# Substitutions in an antibody Fv against a halobacterial output domain

The target was Halobacterial output domain-containing protein: MYMASSELSTSDLLDQQLTVRRVDSVDPTATVRHVDQLEPAALEEFYELCEDGGSIPVTDAELEVGEVIVFTDYFVVDGV

The starting Fv, with heavy and light chains each numbered sequentially, was: VH: EVQLVESGGGLVKPGGSLKLSCAASGFTFDDYFMSWVRQTPEKRLEWVAMISMLGSNSYYPDSVKGRFTISRDNAKNTLYLQMSSLRSEDTAMYYCARFDIYKSLAYWGQGTLVTVSS VL: DIQMTQSPASQSASLGESVTITCLASQTRRIRIAWYQQKPGKSPQLLIYAASKLADGVPSRFSGSGSGTKFSFKISSLQAEDFVSYYCQQHRIVSSTFGGGTKLEIK

Co-folded model of the target and the binder:
């Protein structure tokens, strides 16, 4: 029980904060949403993430790690 | 050079309707959220509407919700504000403004005057 | 919604002096603050964004500061063209509120 979760524990730690990074191309398997498709809460989160040094707690987030947001560029949501 | 030119203002009676237009040029129009902001005769600035890049979402303060509709035609680089059930307190100069995620409302038009009076 | 209380409503000052204008937000976390100048007969012009960052082409005598619910805007070494009106704004994508404005008069 304890040792079977070590990768899950690492994954849980990586999901504590969300950030975004600009990318030139999109992984074909990624979930992709345009900013127009975001609900108001998710849109406010995205704008906060786009500020310099922006991050939000994963537990408060509507955005999901690994999804791509289409804005003026492609932005990948990362877990930190 | 970014340019925003409003039109369609005028004199209307209370309860009337009016549609404002804003012609945009000098930038890729559908890369930006767009906004309407009005200035009352008392010089107060009031935000009245915001619309997303493709027009899928729009937002309003309670003071105009249900009476005003923001829209855009990206093929024509034009923003609109349909106003209905107008009241005397809607009398204002109406500005079109481009929203920038980093710089807020850095670009404004020159405004179009709406007067609601008997 | 957030209320923005801007003070003073008017201020007299002489050339070369410094003035400070304040805005108080009623409450909220994550307030984004901008400051605008408006000359008579013209639309507002952005001076400060993100509470403290100068917009392009804005002279360095303009500055902004603050956090939480209290924000300040300062003009150092007042020039003749600075005796006009100023507004603060909090903005979020789904809502925005302006302060009541400050008219700066030469004396």
């Amino acid at each position: 029980m304890y040792m079977a979760s070590s990768e899950l524990s690492t994954s849980d730690l990586l999901d504590q904060q969300l950030t975004v990074r600009r990318v030139d191309s999109v992984d074909p398997t990624a979930t992709v949403r345009h900013v127009d498709q975001l609900e108001p809460a998710a849109l406010e989160e995205f704008y906060e993430l786009c500020e310099d040094g922006g991050s939000i707690p994963v537990t408060d987030a509507e955005l999901e790690v690994g999804e791509v947001i289409v804005f003026t560029d492609y932005f990948v949501v990362d877990g930190v | 050079e970014v340019q925003l030119v409003e039109s369609g203002g005028g004199l209307v009676k209370p309860g009337g309707s009016l549609k404002l237009s804003c012609a945009a040029s000098g930038f890729t129009f559908d890369d930006y959220f767009m906004s309407w902001v009005r200035q009352t005769p008392e010089k107060r600035l009031e935000w009245v509407a915001m619309i997303s890049m493709l027009g899928s979402n729009s937002y309003y303060p309670d003071s105009v919700k249900g009476r005003f509709t923001i829209s855009r035609d990206n093929a024509k680089n034009t923003l609109y504000l349909q106003m209905s059930s107008l009241r005397s307190e809607d009398t204002a100069m109406y500005y079109c403004a481009r929203f920038d995620i980093y710089k807020s409302l850095a670009y404004w038009g020159q405004g179009t005057l709406v007067t609601v009076s008997s | 919604d957030i209320q923005m209380t801007q003070s003073p409503a008017s201020q007299s000052a002489s050339l070369g002096e410094s003035v400070t204008i304040t805005c108080l937000a009623s409450q909220t976390r994550r307030i984004r603050i901008a400051w605008y100048q408006q000359k008579p007969g013209k639309s507002p012009q952005l001076l400060i964004y993100a509470a403290s960052k100068l917009a392009d082409g804005v002279p360095s005598r303009f500055s902004g500061s603050g956090s939480g619910t209290k924000f300040s805007f300062k003009i150092s070494s007042l020039q003749a063209e600075d005796f006009v009106s100023y507004y603060c704004q909090q903005h979020r994508i789904v809502s925005s509120t302006f302060g009541g404005g400050t008219k700066l008069e030469i004396k």

All structures and binding effects here were computed rather than measured, and may be mistaken.

Trial 1. In this binder, arginine in place of heavy Met53 and threonine in place of heavy Phe99 greatly reduced predicted binding. The methionine had rested against target His34 and Phe71, and the phenylalanine against target Tyr47. The variant could not be placed reliably, so its contacts were unknown, but both substitutions put polar groups where nonpolar ones had met target rings. The starting design remained the parent.

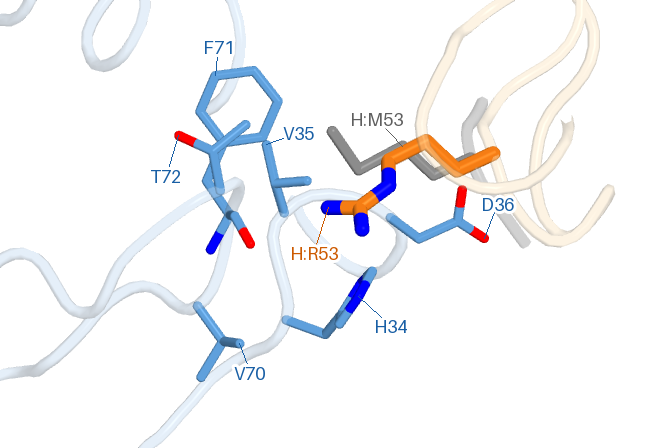
Arginine in place of heavy Met53, with the old side chain gray, the new one orange, and target residues including His34, Asp36 and Phe71 blue. Here and below, any dashes link polar atoms that lie close in one sampled model; the description keeps to bonds found in a majority of the models.

Trial 2. Leucine in place of heavy Asp31, with tyrosine in place of heavy Phe33, was expected to weaken binding. The aspartate had leaned on target Thr72, which leucine only grazed. Tyrosine kept the contact with target Leu43, but backbone hydrogen bonds from heavy Gly55 to target Asp36 and from light Val94 to target Glu44 disappeared, suggesting a shifted fit. Neither substitution was kept.

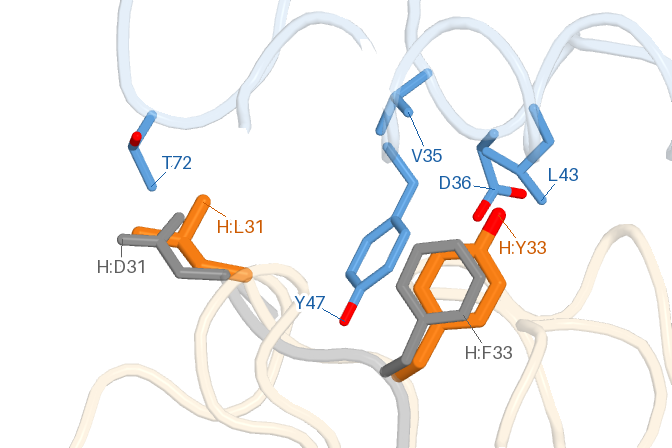
Tyrosine in place of heavy Phe33 and leucine in place of heavy Asp31, with target Leu43 and Thr72.

Trial 3. With phenylalanine in place of heavy Ile101 and threonine in place of light Val94, the modelled binder ended up binding better. Phenylalanine preserved the contacts with target Tyr47, Cys50 and Phe71, reached Phe46, and gained a backbone hydrogen bond to Tyr47. Threonine, shaped like valine but carrying a hydroxyl, stayed against target Pro40 and added packing and a hydrogen bond to Glu44. Either gain may have offset the hydrogen bond lost between heavy Tyr102 and target Cys50. This variant became the parent.

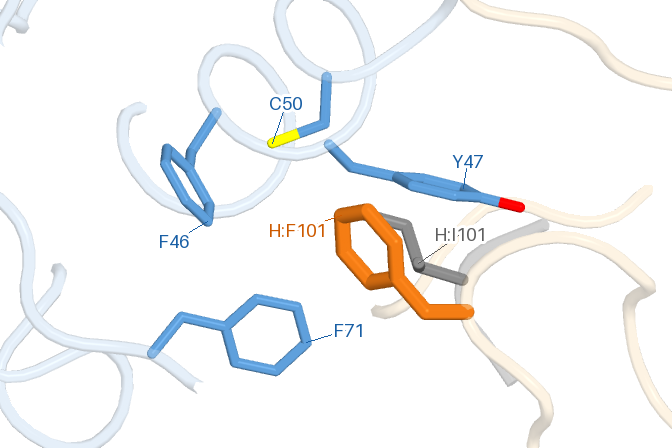
Phenylalanine in place of heavy Ile101, with target Phe46, Tyr47, Cys50 and Phe71.

Trial 4. In silico, tryptophan in place of heavy Phe33 and glutamine in place of heavy Phe101 lowered affinity sharply. Tryptophan kept target Leu43 and hydrogen-bonded to Tyr47, but lost Val35. Glutamine gave up target Phe46, Cys50 and the backbone bond to Tyr47, plausibly because a flexible amide covered this largely aromatic patch poorly. The parent was retained.

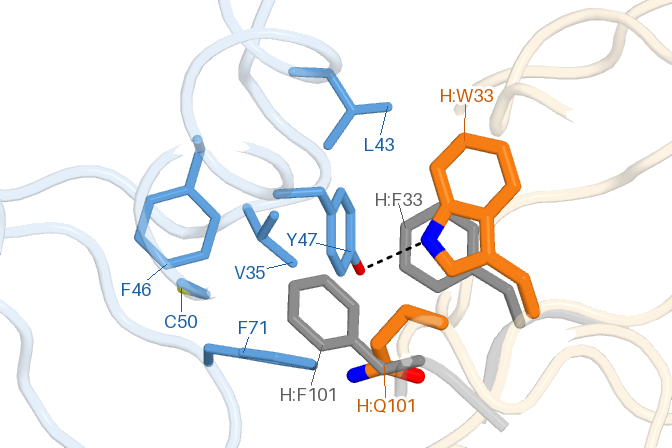
Glutamine in place of heavy Phe101 and tryptophan in place of heavy Phe33, with target Val35, Phe46, Tyr47 and Cys50.

Trial 5. With lysine in place of both light Arg29 and light Arg30, predicted affinity seemed about the same as the parent's. Arg29 had only brushed target Asp60, and its replacement found no lasting partner. Arg30 had formed salt bridges with target Glu45 and Glu48, and lysine kept the latter. Preserving the positive charge may have been enough, but the pair was not adopted.

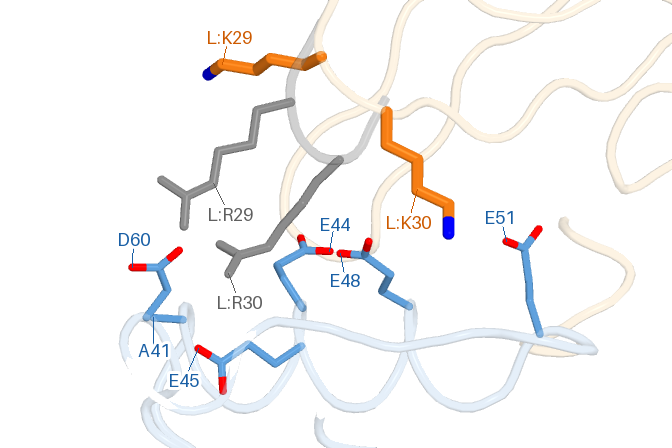
Lysines in place of light Arg29 and Arg30, with target Glu45, Glu48 and Asp60.

Trial 6. Next came leucine in place of heavy Ser52 and valine in place of light Ile93. Together they helped predicted binding. Leucine exchanged serine's hydrogen bond to target Asp36 for packing against Asp36 and Leu43. Valine matched isoleucine's contacts with target Leu43 and Tyr47 and its backbone bond to Glu44. Burying more nonpolar surface at heavy position 52 was a plausible benefit, although neither substitution was tested alone. Both passed into the new parent.

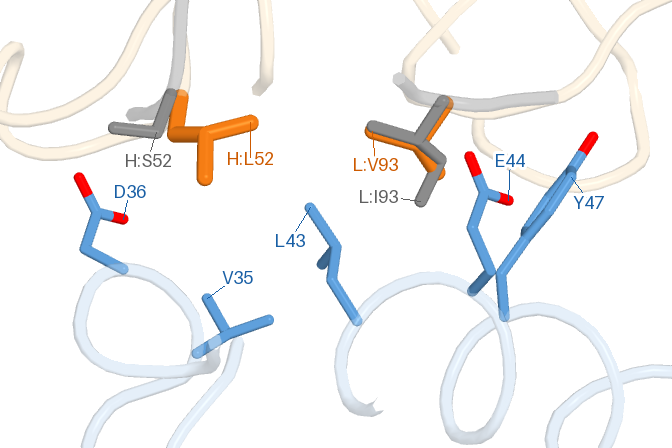
Valine in place of light Ile93 and leucine in place of heavy Ser52, with target Asp36, Leu43 and Tyr47.

Trial 7. In this binder, glutamate in place of heavy Leu52 and lysine in place of heavy Leu54 severely reduced computed binding. Glutamate lost target Leu43 and brought a negative charge beside target Asp36, where repulsion was likely. Lysine maintained the old contacts with target His34 and Asp36, so its share of the loss was unclear. Both were discarded.

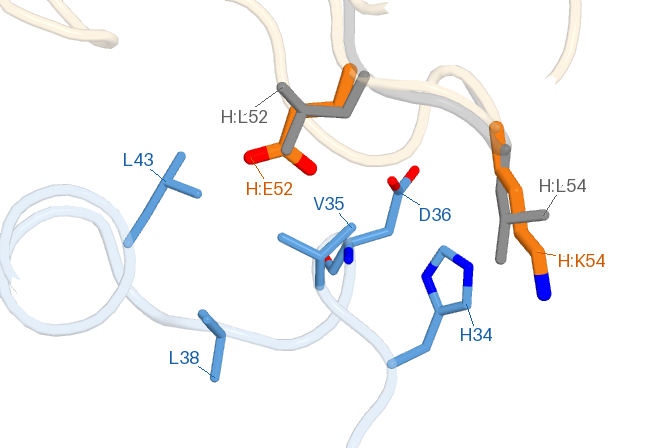
Glutamate in place of heavy Leu52 and lysine in place of heavy Leu54, with target His34, Asp36 and Leu43.

Trial 8. Leucine in place of heavy Met53, with serine in place of heavy Asn57, was expected to improve binding. Leucine retained methionine's contacts with target His34, Asp36 and Phe71 and added Val35, perhaps because a branched side chain fitted more snugly. Serine made the same hydrogen bond to the backbone of target Asp36 as asparagine had. The variant carrying both became the parent.

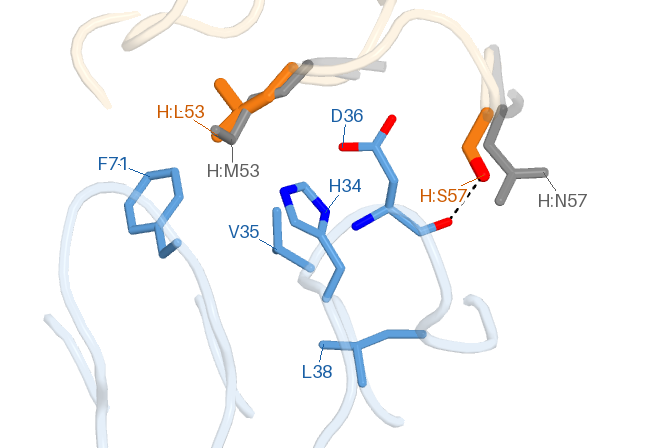
Leucine in place of heavy Met53 and serine in place of heavy Asn57, with target His34, Val35, Asp36 and Phe71.

Trial 9. As for histidine in place of heavy Leu52 and tyrosine in place of light Arg30, the binder ended up with worse predicted binding. Histidine touched target Asp36 and Leu43 as leucine had, but with a more polar group. Tyrosine lay across target Glu44, Glu45, Glu48 and Ile56, giving up arginine's salt bridge to Glu48. New salt bridges elsewhere on the light chain apparently did not compensate, and heavy Phe33 and Leu53 lost packing. The parent stood.

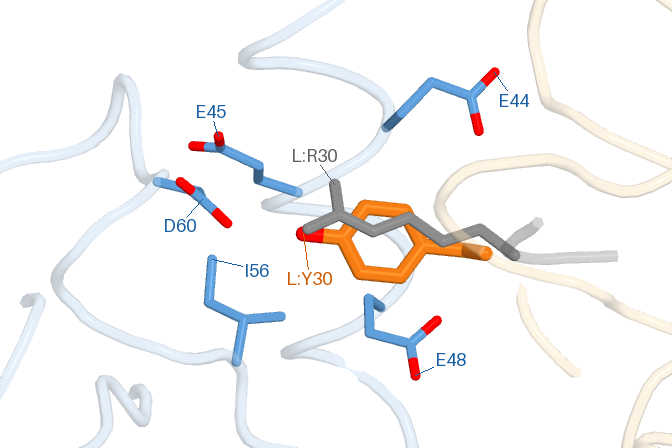
Tyrosine in place of light Arg30, with target Glu44, Glu45, Glu48 and Ile56.

Trial 10. In silico, serine in place of heavy Leu52 and methionine in place of heavy Phe101 lowered affinity. Serine recovered its hydrogen bond to target Asp36 but left Leu43. Methionine, like isoleucine and glutamine before it, lacked both the contact with target Phe46 and the backbone bond to Tyr47, hinting that ring shape mattered as well as hydrophobicity. Neither was carried forward.

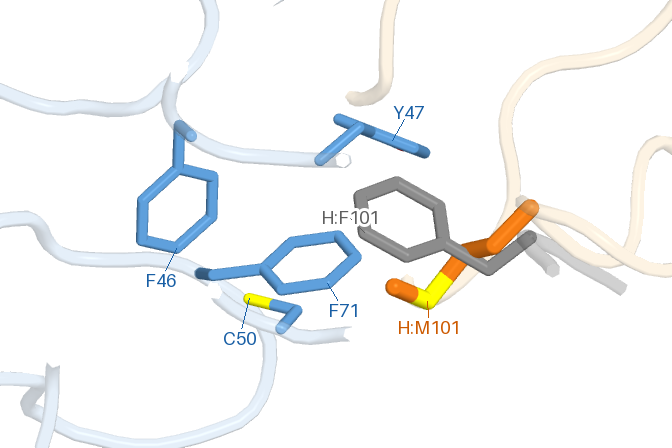
Methionine in place of heavy Phe101, with target Phe46, Tyr47, Cys50 and Phe71.

Trial 11. With lysine in place of heavy Ser56 and arginine in place of light Thr94, modelled affinity appeared far lower than the parent's. Serine had hydrogen-bonded to target Asp36 through both backbone and side chain, whereas lysine scarcely reached it. Arginine replaced threonine's side-chain hydrogen bond to target Glu44 with a salt bridge. Complementary charge apparently could not make up for the close fit of a small hydroxyl at one or both sites, and the pair was dropped.

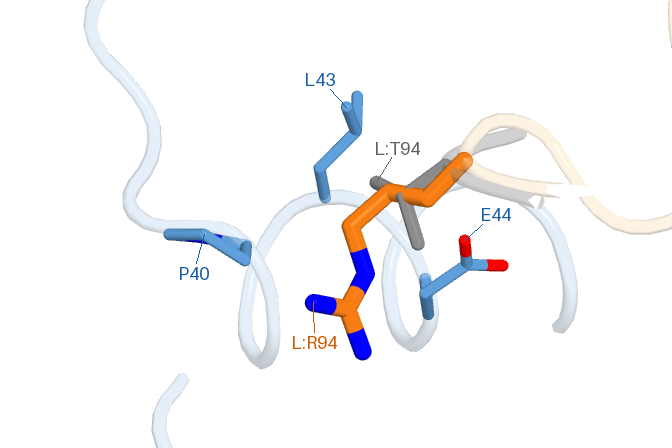
Arginine in place of light Thr94, with target Pro40, Leu43 and Glu44.

Trial 12. This trial brought asparagine in place of heavy Phe33 and threonine in place of heavy Ser56. They hurt predicted binding badly. Asparagine traded the ring's packing against target Val35 and Phe71 for a hydrogen bond to target Tyr47, which lost its bonds to heavy Phe101 and light His91. Threonine kept the side-chain bond to target Asp36 but not the backbone one. Lost nonpolar cover and disturbed hydrogen bonding could each have contributed. The parent was unchanged.

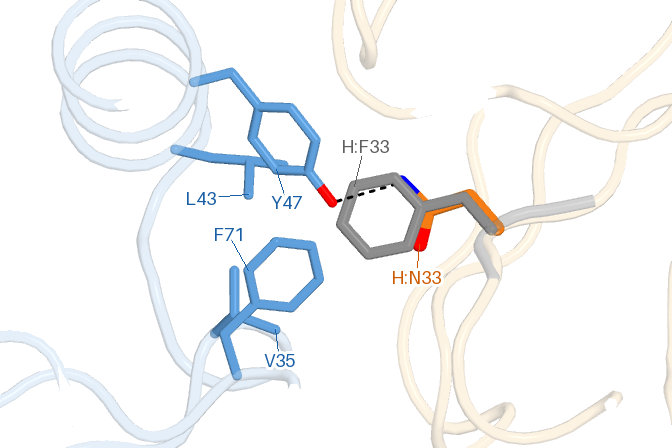
Asparagine in place of heavy Phe33, with target Val35, Tyr47 and Phe71.

Trial 13. In this binder, methionine in place of heavy Leu52 and isoleucine in place of light Arg30 reduced computed binding. Methionine kept target Asp36 and Leu43 and added Val35, while isoleucine could not form the salt bridge to target Glu48. That loss, along with reduced packing by heavy Tyr59 and light Thr94, may have outweighed the added contact. Neither substitution was retained.

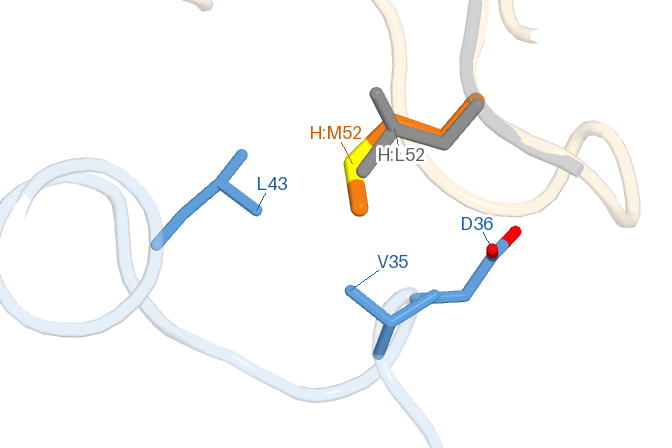
Methionine in place of heavy Leu52, with target Val35, Asp36 and Leu43.

Trial 14. Tyrosine in place of heavy Phe99, with serine in place of light Arg30, was expected to weaken binding. Tyrosine hydrogen-bonded to target Tyr47 where phenylalanine had packed against it, and serine made little contact with target Glu48. An uncharged residue at light position 30 again accompanied a decline, suggesting that the salt bridge mattered, though a second substitution was always present. The parent stayed.

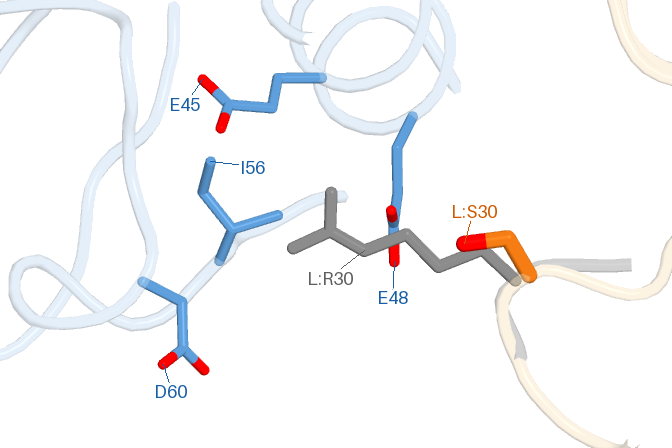
Serine in place of light Arg30, with target Glu45 and Glu48.

Trial 15. With serine in place of heavy Phe33 and methionine in place of light Thr94, the modelled binder ended up binding much worse. Serine behaved like asparagine, abandoning target Val35 and Phe71 and bonding to Tyr47, which again lost its bonds to heavy Phe101 and light His91. Methionine still met target Pro40 but lost all of threonine's hold on Glu44. Either loss could have been costly, and both substitutions were set aside.

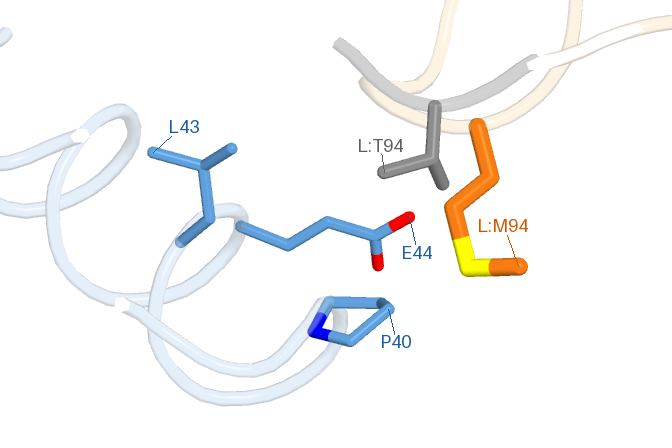
Methionine in place of light Thr94, with target Pro40, Leu43 and Glu44.

Trial 16. In silico, lysine in place of heavy Leu53 and proline in place of light Lys53 lowered affinity. The new heavy-chain lysine gained a hydrogen bond to the backbone of target Phe71 but lost Val35, and its charge may have been unwelcome among these mostly nonpolar neighbours. Heavy Asp31 also parted from target Thr72. The light-chain lysine had only skimmed target Glu51, and proline made no consistent contact. The pair was not kept.

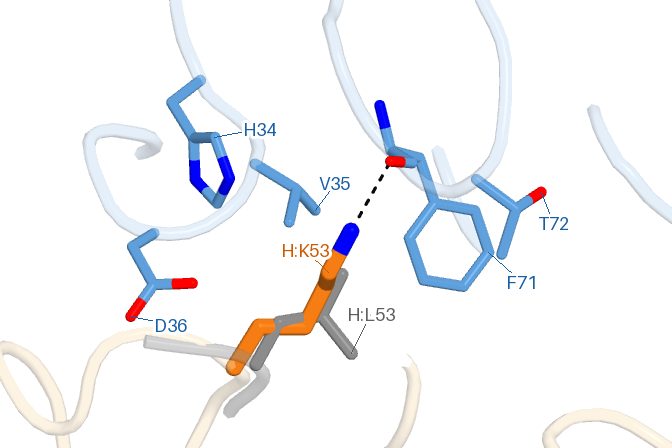
Lysine in place of heavy Leu53, with target His34, Val35, Phe71 and Thr72.

The best design came from trial 8 and was predicted to bind far better than the start, with moderate confidence in its modelled interface. It had acquired heavy Leu52, Leu53, Ser57 and Phe101, and light Val93 and Thr94: VH: EVQLVESGGGLVKPGGSLKLSCAASGFTFDDYFMSWVRQTPEKRLEWVAMILLLGSSSYYPDSVKGRFTISRDNAKNTLYLQMSSLRSEDTAMYYCARFDFYKSLAYWGQGTLVTVSS VL: DIQMTQSPASQSASLGESVTITCLASQTRRIRIAWYQQKPGKSPQLLIYAASKLADGVPSRFSGSGSGTKFSFKISSLQAEDFVSYYCQQHRVTSSTFGGGTKLEIK

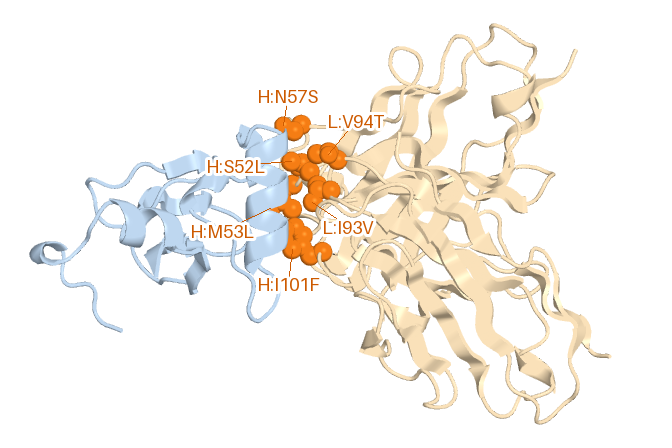
The final complex, with the target pale blue, the binder pale orange and side chains that differ from the start as orange spheres.

Because substitutions came in pairs, the preferences of single positions remained inferences. The predictions favored nonpolar cover for target Val35, Leu43, Phe46, Tyr47 and Phe71, supplied by phenylalanines at heavy 33, 99 and 101, leucines at heavy 52 and 53, and valine at light 93. At target Asp36 they favored hydrogen bonds from the backbone of heavy 53 to 56 and from serines at heavy 56 and 57. Target Glu44 was suited by threonine at light 94, Glu48 by arginine or lysine at light 30, and Glu51 by the unvaried arginine at light 32.

The predictions disfavored variants with an acidic residue beside target Asp36, a charge at heavy 53, a larger residue at heavy 56, a long side chain at light 94, or no positive charge at light 30. They also went against every variant that replaced one of the three phenylalanines, even when the replacement gained a hydrogen bond.